# Antibody mutations against an Enterococcus YdhG-like protein

The target is a YdhG-like domain-containing protein from Enterococcus: MKDINEFFSTISEPEHRKRAEELFDWTMKSYPQFNVVIKWNQPMFTDHGTFIIAYSSSKKHLSIAPETVAISAFKEAIEKSGYQHTDNIIKITWDQPIDFSLLKKIIDYNIQEKIDYTKFWRE

The starting antibody Fv, numbered sequentially along each chain: VH: QVQLVQSGAEVKKPGSSVKVSCKASGGSFLTRIISWVRQAPGQGLEYLGEVLPLFEGYNYNKKFKGRVTITADKSTSTAYMELSSLRSEDTAVYYCARTSFLDNKKGIDEEYWGQGTMVTVSS VL: DVVMTQSPLSLPVTLGQPASISCRSSQSVDESNPFNSLNWFQQRPGQSPRRLIYKISNRDSGVPDRFSGSGSGTDFTLKISRVEAEDVGVYYCMQETNDSWTFGQGTKLEIK

A model of the two together, with the target as the first chain:
């Protein structure tokens, strides 16, 4: 997987692909300082060399990976938006709307918490 | 400190499958890539694939696509590599390796290798 | 996909003399991509591989300074300034890309 268009091409349903494109475009418009690196079939967004958030897809949902600490910090808000989650991944089914207000809060949290961070991952 | 302990040697018949485990102890499991490499007797090294447990993200060497399945179990800090439809050419020592990956520009974390698992495929 | 070619495949060396191993890749190493790397591994007899050099020229922790890596684009070199008895083994170059690892064929270093 070498660029974002290849990622979108792996999403066979046109409406699912459009949803993923919407999320990607929103992210880049809202955070123009982010760099994008694609690995493990996932666009990953970085700020000053540290990981902030990644997206992926499956047949049933769009997945958001913001690191474990962020999921713990926003657990109640994630559940109030109606999303299932693991310790590592928020699951947004293709029938559910994307809660961009929640995503903004999660992304801003990671940016602030990692503002002096020099490693790629949180430990 | 960090150790990778692999499951024991296996003797398999052609057409069967083998599943090799790699238990990590010490350090973080979620943010470290576990990679799988094999070495046939008297031959060089060959990459099979890898898992990043944080995202449940996978890469596979396309030469093995369809035959290699890599998984991770975060509750036991154990990665697995399963190779199906075994042939005599699959006889090899199978290694798991925990490589540091992307730190920022300053370097990468220390690398660790499992002890290797001999898999012998014979009729 | 990427093809890595090492030269020589067999390298007999007199103790205390220098050694040089070449590696050529079919795909240029993109040094600006954080997931791209050109690495060198050592495998001593009966042991697991050990990384010596990452990102072309950086020595891994605990690697003696007699080992050095250099190169750019598609052509890379591992040098050992003075070969010691403990350096016997097989040396592999490896290119990591976003999709895979590709190893060279290996160079067997032996003491004459």
């Amino acid at each position: 997987m070498k660029d974002i268009n290849e990622f979108f091409s792996t999403i066979s349903e046109p409406e699912h692909r459009k949803r993923a494109e919407e999320l990607f475009d929103w992210t880049m418009k809202s955070y123009p300082q982010f760099n994008v690196v694609i690995k493990w079939n996932q666009p990953m967004f970085t700020d000053h060399g540290t990981f902030i958030i990644a997206y992926s897809s499956s047949k049933k949902h769009l997945s958001i990976a913001p690191e474990t600490v962020a999921i713990s910090a926003f657990k109640e808000a994630i559940e109030k938006s109606g999303y299932q989650h693991t310790d590592n991944i928020i699951k947004i089914t293709w029938d559910q709307p994307i809660d961009f207000s929640l995503l903004k809060k999660i992304i801003d949290y990671n940016i602030q918490e990692k503002i002096d961070y020099t490693k790629f991952w949180r430990e | 400190q960090v150790q990778l302990v692999q499951s024991g040697a296996e003797v398999k018949k052609p057409g069967s499958s083998v599943k090799v485990s790699c238990k990590a102890s010490g350090g973080s499991f979620l943010t470290r890539i576990i990679s799988w490499v094999r070495q046939a007797p008297g031959q060089g090294l060959e990459y099979l694939g890898e898992v990043l447990p944080l995202f449940e993200g996978y890469n596979y060497n396309k030469k093995f696509k369809g035959r290699v399945t890599i998984t991770a179990d975060k509750s036991t800090s154990t990665a697995y590599m399963e190779l199906s439809s075994l042939r005599s050419e699959d006889t090899a020592v199978y290694y798991c390796a925990r490589t540091s990956f992307l730190d920022n520009k300053k370097g990468i974390d220390e690398e660790y290798w499992g002890q290797g698992t001999m898999v012998t495929v014979s009729s | 996909d990427v093809v890595m070619t090492q030269s020589p495949l067999s390298l007999p060396v007199t103790l205390g003399q220098p050694a040089s191993i070449s590696c050529r890749s079919s795909q240029s190493v993109d040094e600006s991509n954080p997931f791209n790397s050109l690495n060198w591994f050592q495998q001593r007899p009966g042991q697991s591989p050990r990384r010596l050099i990452y990102k072309i020229s950086n020595r891994d922790s605990g690697v003696p300074d007699r080992f050095s890596g250099s190169g750019s684009g598609t052509d890379f070199t591992l040098k050992i300034s003075r070969v010691e008895a403990e350096d016997v083994g097989v040396y592999y170059c490896m290119q990591e890309t976003n999709d895979s690892w590709t190893f060279g064929q290996g160079t067997k270093l032996e003491i004459k």

Every structure here, and every verdict on whether binding rises, falls or holds, comes from computation rather than measurement.

## 1. VH N104->F

Problem: What does VH N104->F, which puts an aromatic ring in CDR-H3, do to binding?

Solution: Computed binding stays about the same. Asparagine rests against target T118, whereas phenylalanine lies against target F120. One contact replaces another, and the starting design remains the current lead.

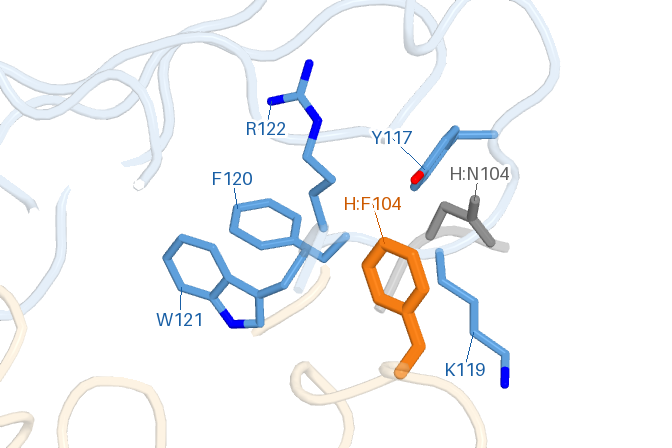
VH N104->F near target K119, F120 and W121, with the old binder overlaid on the new pose (old side chain gray, new one orange, target residues blue). Here and below, any dashes link polar atoms that lie close in one sampled model; the description keeps to bonds found in a majority of the models.

## 2. VH S28->G

Problem: What follows when VH S28->G removes a small CDR-H1 side chain?

Solution: There is little change in computed binding. Serine only grazes target E123, and glycine makes no lasting contact, so there seems little to lose. Serine stays.

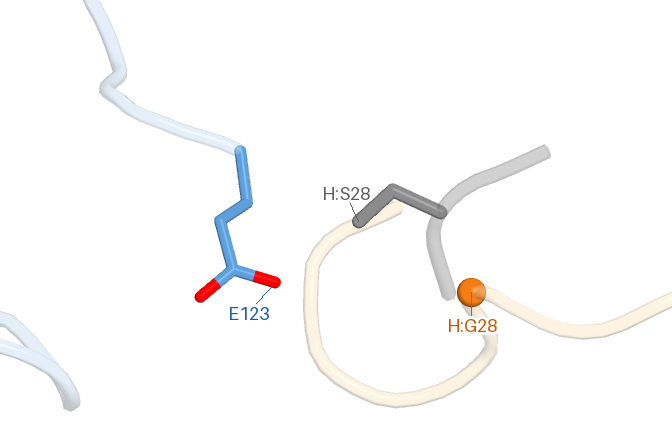
VH S28->G beside target E123.

## 3. VH F101->W

Problem: How does a larger ring fare in CDR-H3, with VH F101->W?

Solution: Computed binding holds level, and the mutation is set aside. Phenylalanine leans on target W121, while tryptophan finds no consistent partner. That ring contact apparently contributes little in this design.

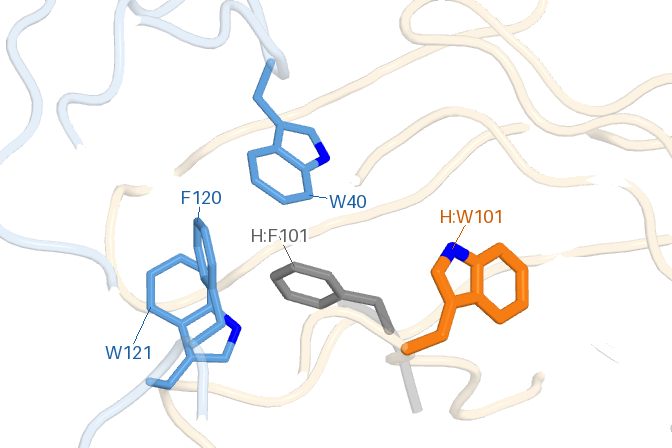
VH F101->W with target W40, F120 and W121.

## 4. VH N104->Y

Problem: What happens when VH N104->Y gives CDR-H3 a ring bearing a hydroxyl?

Solution: Computed binding goes up sharply, and this mutant becomes the current lead. Tyrosine exchanges asparagine's contact with target T118 for packing against target G49 and F120. VH F101 gains a backbone hydrogen bond to target W121, although VH L102 and D103 stop packing against target F120 and K119, respectively.

Phenylalanine also reaches target F120 but brings no benefit, so the hydroxyl appears to matter, perhaps by changing how the loop settles.

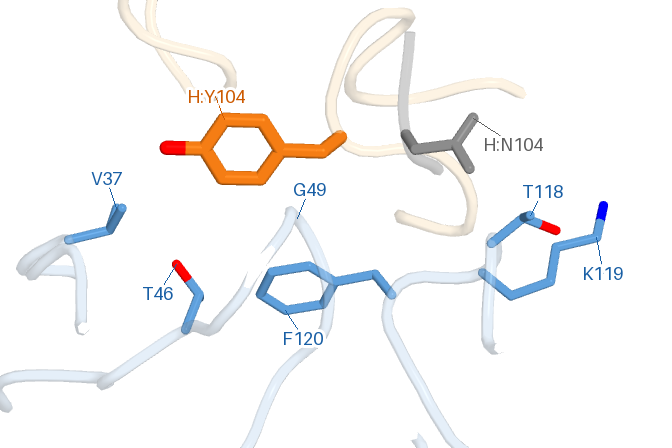
VH N104->Y among target V37, G49, T118 and F120.

## 5. VH F101->Y

Problem: How does the current lead respond to another CDR-H3 hydroxyl, from VH F101->Y?

Solution: Computed binding goes down, so phenylalanine stays. It packs against target F120 and makes a backbone hydrogen bond to target W121, while tyrosine merely brushes these residues and target K39 and W40. The backbone bond between VH L102 and target F120 also disappears, suggesting that the hydroxyl unseats this stretch of loop.

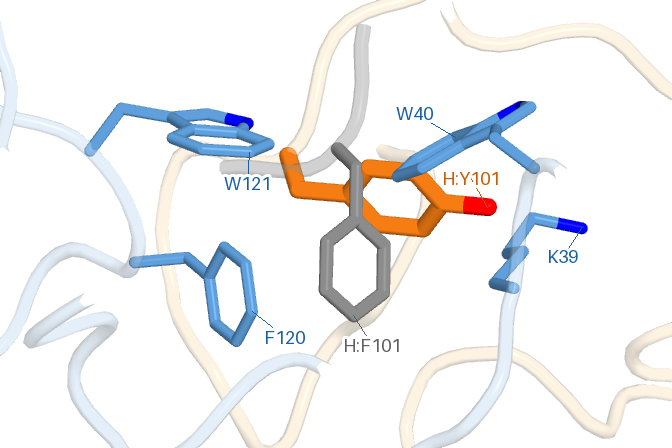
VH F101->Y near target K39, W40, F120 and W121.

## 6. VL F35->Y

Problem: What does the same exchange do in CDR-L1, as VL F35->Y?

Solution: It sends computed binding far down and is dropped. Phenylalanine touches target V37, K39, W40 and M44, but tyrosine keeps only the first two. Despite new contacts elsewhere, VH F101 and L102 lose their backbone bonds to the target. A hydroxyl is costly to bury without a partner, which may make it a poor match for this largely nonpolar patch.

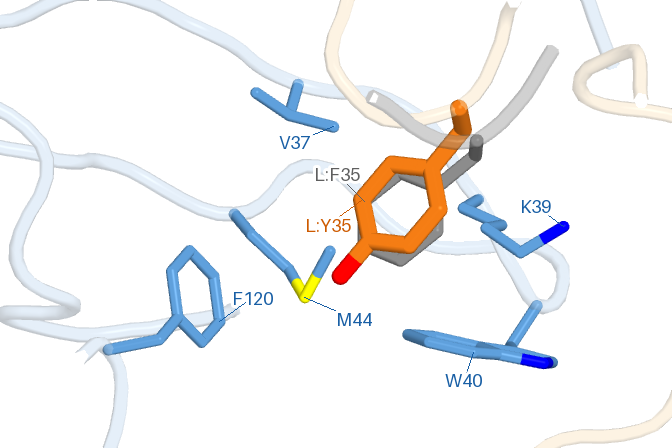
VL F35->Y with target V37, K39, W40 and M44.

## 7. VH I33->L

Problem: VH I33->L moves a side-chain branch in CDR-H1. What is the effect?

Solution: Computed binding goes down steeply, and isoleucine is retained. Both residues pack against target W40, so that contact alone does not explain the result. The mutant loses the contact of VH N59 with target W40 and the backbone bonds from VH F101 and L102, while VH D103 gains a hold on target T118. The altered shape may shift how the antibody sits.

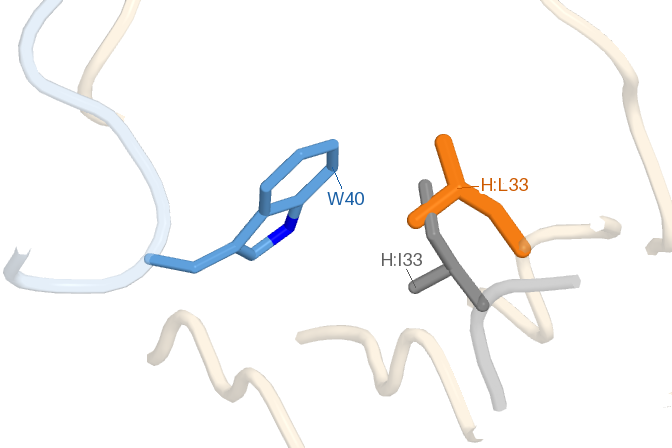
VH I33->L beside target W40.

## 8. VH F55->Y

Problem: What comes of adding a hydroxyl in CDR-H2 through VH F55->Y?

Solution: Down goes computed binding, by a wide margin, and the current lead stands. Phenylalanine nestles among target W40, Q42, M44, F51, A54, A65 and W121. Tyrosine keeps the packing with only A65 and W121, adding contact with target N88 and a backbone bond to target Q42. This mostly hydrophobic pocket probably cannot accommodate the longer, polar-tipped ring.

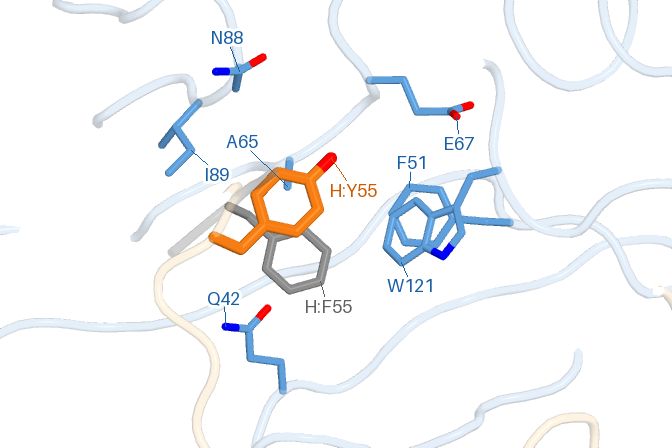
VH F55->Y among target Q42, F51, A65, N88 and W121.

## 9. VH L102->M

Problem: How does an unbranched side chain perform in CDR-H3, with VH L102->M?

Solution: Computed binding goes up, making this mutant the current lead. Methionine preserves leucine's backbone-to-backbone hydrogen bond with target F120 and adds packing against target K119, W121 and E123. Its length and flexibility likely let it lie along the target's C-terminal loop.

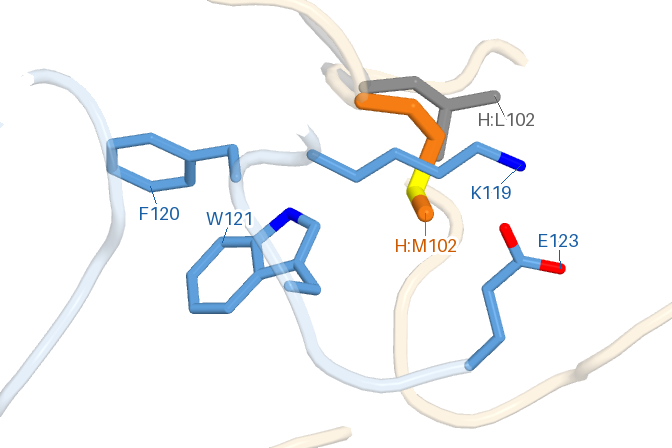
VH L102->M with target K119, F120, W121 and E123.

## 10. VH Y58->T

Problem: What if VH Y58->T replaces a CDR-H2 ring with a small polar group?

Solution: Computed binding goes down a long way, so tyrosine stays. Its backbone hydrogen bond to target N41 is lost, and threonine only skims target W40. The salt bridge from VH K74 to target D87 and the contact of VH M102 with target K119 also vanish. The ring may help position the loop in this design.

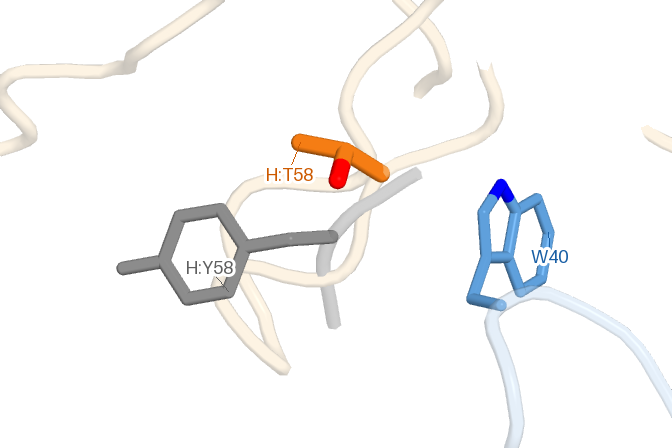
VH Y58->T near target W40.

## 11. VH F55->L

Problem: What results when VH F55->L swaps a CDR-H2 ring for an aliphatic side chain?

Solution: The mutation takes computed binding up and joins the current lead. Leucine keeps the contacts with target Q42, M44, F51 and W121, gives up W40 and A65, and picks up A54. Nearby, VH P53 gains a backbone bond to target N88, and VH E56 meets target I89. A smaller hydrophobic residue may fill the pocket while letting its neighbours approach more closely.

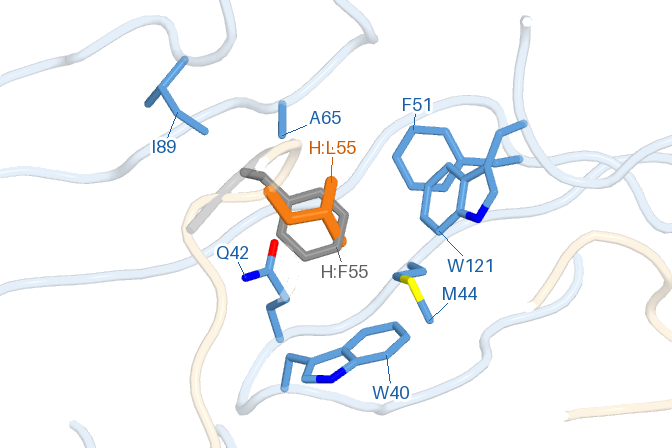
VH F55->L among target W40, Q42, M44, F51 and W121.

## 12. VH Y58->T

Problem: With leucine now at VH 55, what does VH Y58->T do in CDR-H2?

Solution: This time computed binding is essentially unchanged, and the current lead keeps tyrosine. The backbone bond to target N41 is lost again, leaving only faint contact with target W40 and N41. However, VH L55 gains a backbone bond to target Q42, which may compensate. A mutation's predicted cost can depend on its neighbours.

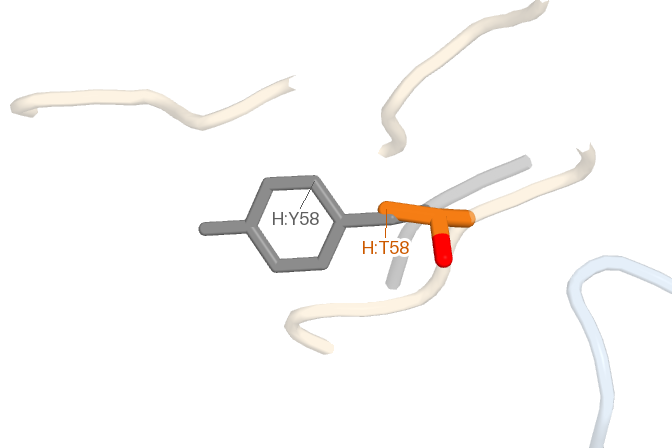
VH Y58->T, with no target residue close enough to be drawn.

## 13. VL N98->V

Problem: How does VL N98->V, a polar-to-nonpolar change in CDR-L3, turn out?

Solution: Computed binding hardly moves, so asparagine stays. Its hydrogen bonds to the target I38 backbone and to target K39 give way to valine's packing against target K2. Gains elsewhere, including VL P34 against target V37, may offset the loss.

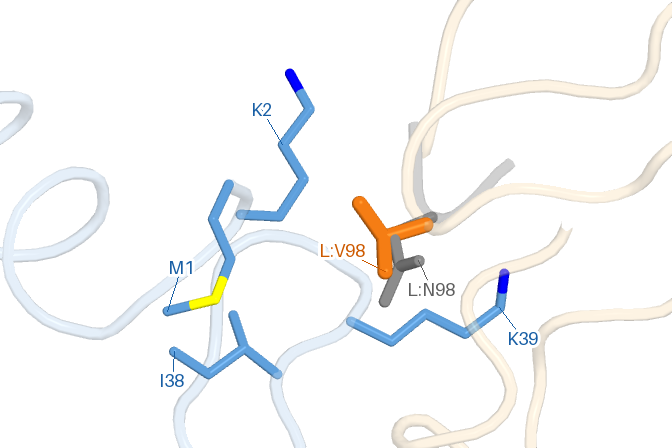
VL N98->V with target M1, K2, I38 and K39.

## 14. VL N98->L

Problem: And what about a longer side chain there, with VL N98->L?

Solution: Again computed binding is level, and the mutation is not kept. Leucine retains the backbone bond to target K39 but has no side-chain amide to bond with target I38. VH E50 loses its salt bridge to target K39, while VH L55 gains contacts with target W40 and Q42. The exchanges seem to balance.

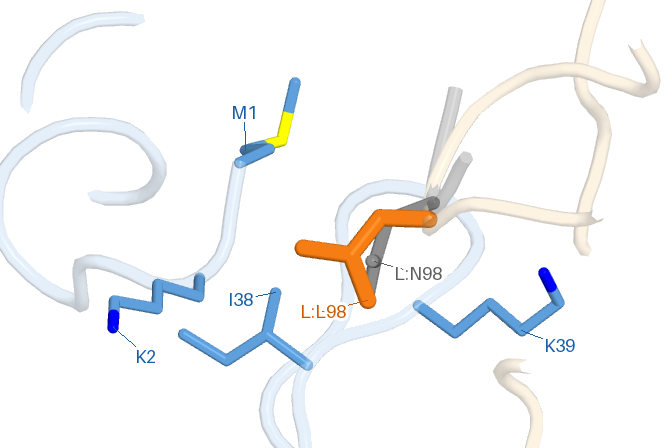
VL N98->L near target M1, K2, I38 and K39.

## 15. VH N59->V

Problem: What does trading an amide for a branched hydrocarbon do in CDR-H2, as VH N59->V?

Solution: It leaves computed binding much as it was, and the current lead stands. Both residues rest against target W40, suggesting that this contact needs no amide. A salt bridge forms between VL E96 and target K39 as the one between VH K74 and target D87 breaks.

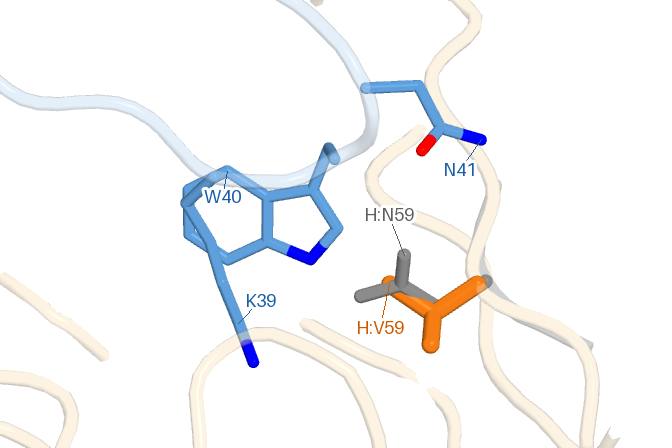
VH N59->V beside target K39, W40 and N41.

## 16. VH P53->L

Problem: VH P53->L removes a backbone constraint from CDR-H2. How does binding respond?

Solution: Computed binding is about the same, and proline remains. Its backbone bond to target N88 dwindles to a light touch with leucine, but VH E56 now bonds to and packs against that residue, possibly filling the gap.

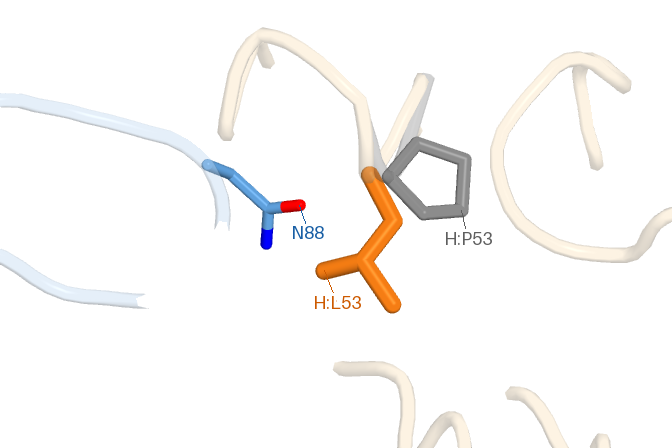
VH P53->L next to target N88.

## 17. VH L55->G

Problem: What happens when VH L55->G removes this CDR-H2 side chain?

Solution: Computed binding goes down, so leucine is kept. Its packing against target Q42, M44, F51, A54 and W121 disappears. Glycine makes backbone bonds to target S56 and N88, and VH Y58 pairs with the backbone of target W40 and N41, but these apparently cannot make up for the vacated pocket.

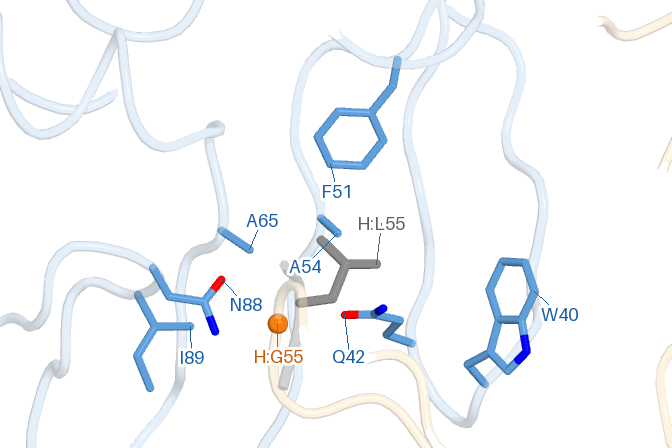
VH L55->G among target Q42, F51, A54 and N88.

## What the target wants from a binder

The best design overall carries VH N104->Y + VH L102->M + VH F55->L, and its computed binding is far above that of the start.

Its sequence: VH: QVQLVQSGAEVKKPGSSVKVSCKASGGSFLTRIISWVRQAPGQGLEYLGEVLPLLEGYNYNKKFKGRVTITADKSTSTAYMELSSLRSEDTAVYYCARTSFMDYKKGIDEEYWGQGTMVTVSS VL: DVVMTQSPLSLPVTLGQPASISCRSSQSVDESNPFNSLNWFQQRPGQSPRRLIYKISNRDSGVPDRFSGSGSGTDFTLKISRVEAEDVGVYYCMQETNDSWTFGQGTKLEIK

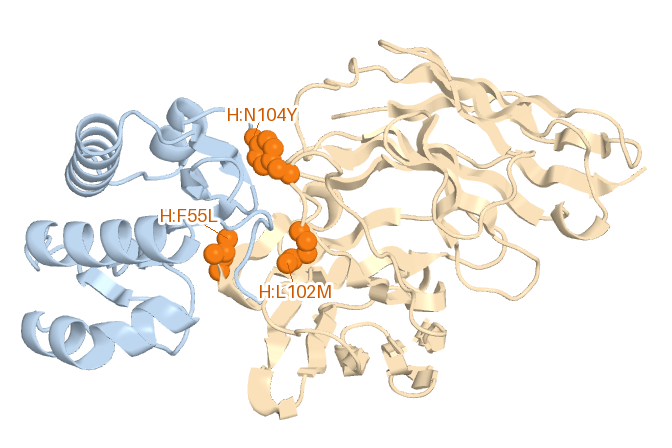
The final complex, with the target pale blue, the binder pale orange and the side chains that differ from the start as orange spheres.

The predictions favor well-fitted hydrophobic packing around target W40, F120 and W121. In CDR-H2, they prefer leucine at VH 55, in the pocket lined by target M44 and F51. In CDR-H3, they favor tyrosine at VH 104, flexible methionine at VH 102 and keeping phenylalanine at VH 101, along with the backbone bonds to target F120 and W121. They also favor retaining VH I33 and VL F35 against target W40.

The changes predicted to hurt are tyrosine at VH 55, VH 101 or VL 35, leucine at VH 33 and glycine at VH 55. Threonine at VH 58 is costly alongside VH F55 but tolerated alongside VH L55. The substitutions tried at VH 28, VH 53, VH 59 and VL 98 make little computed difference.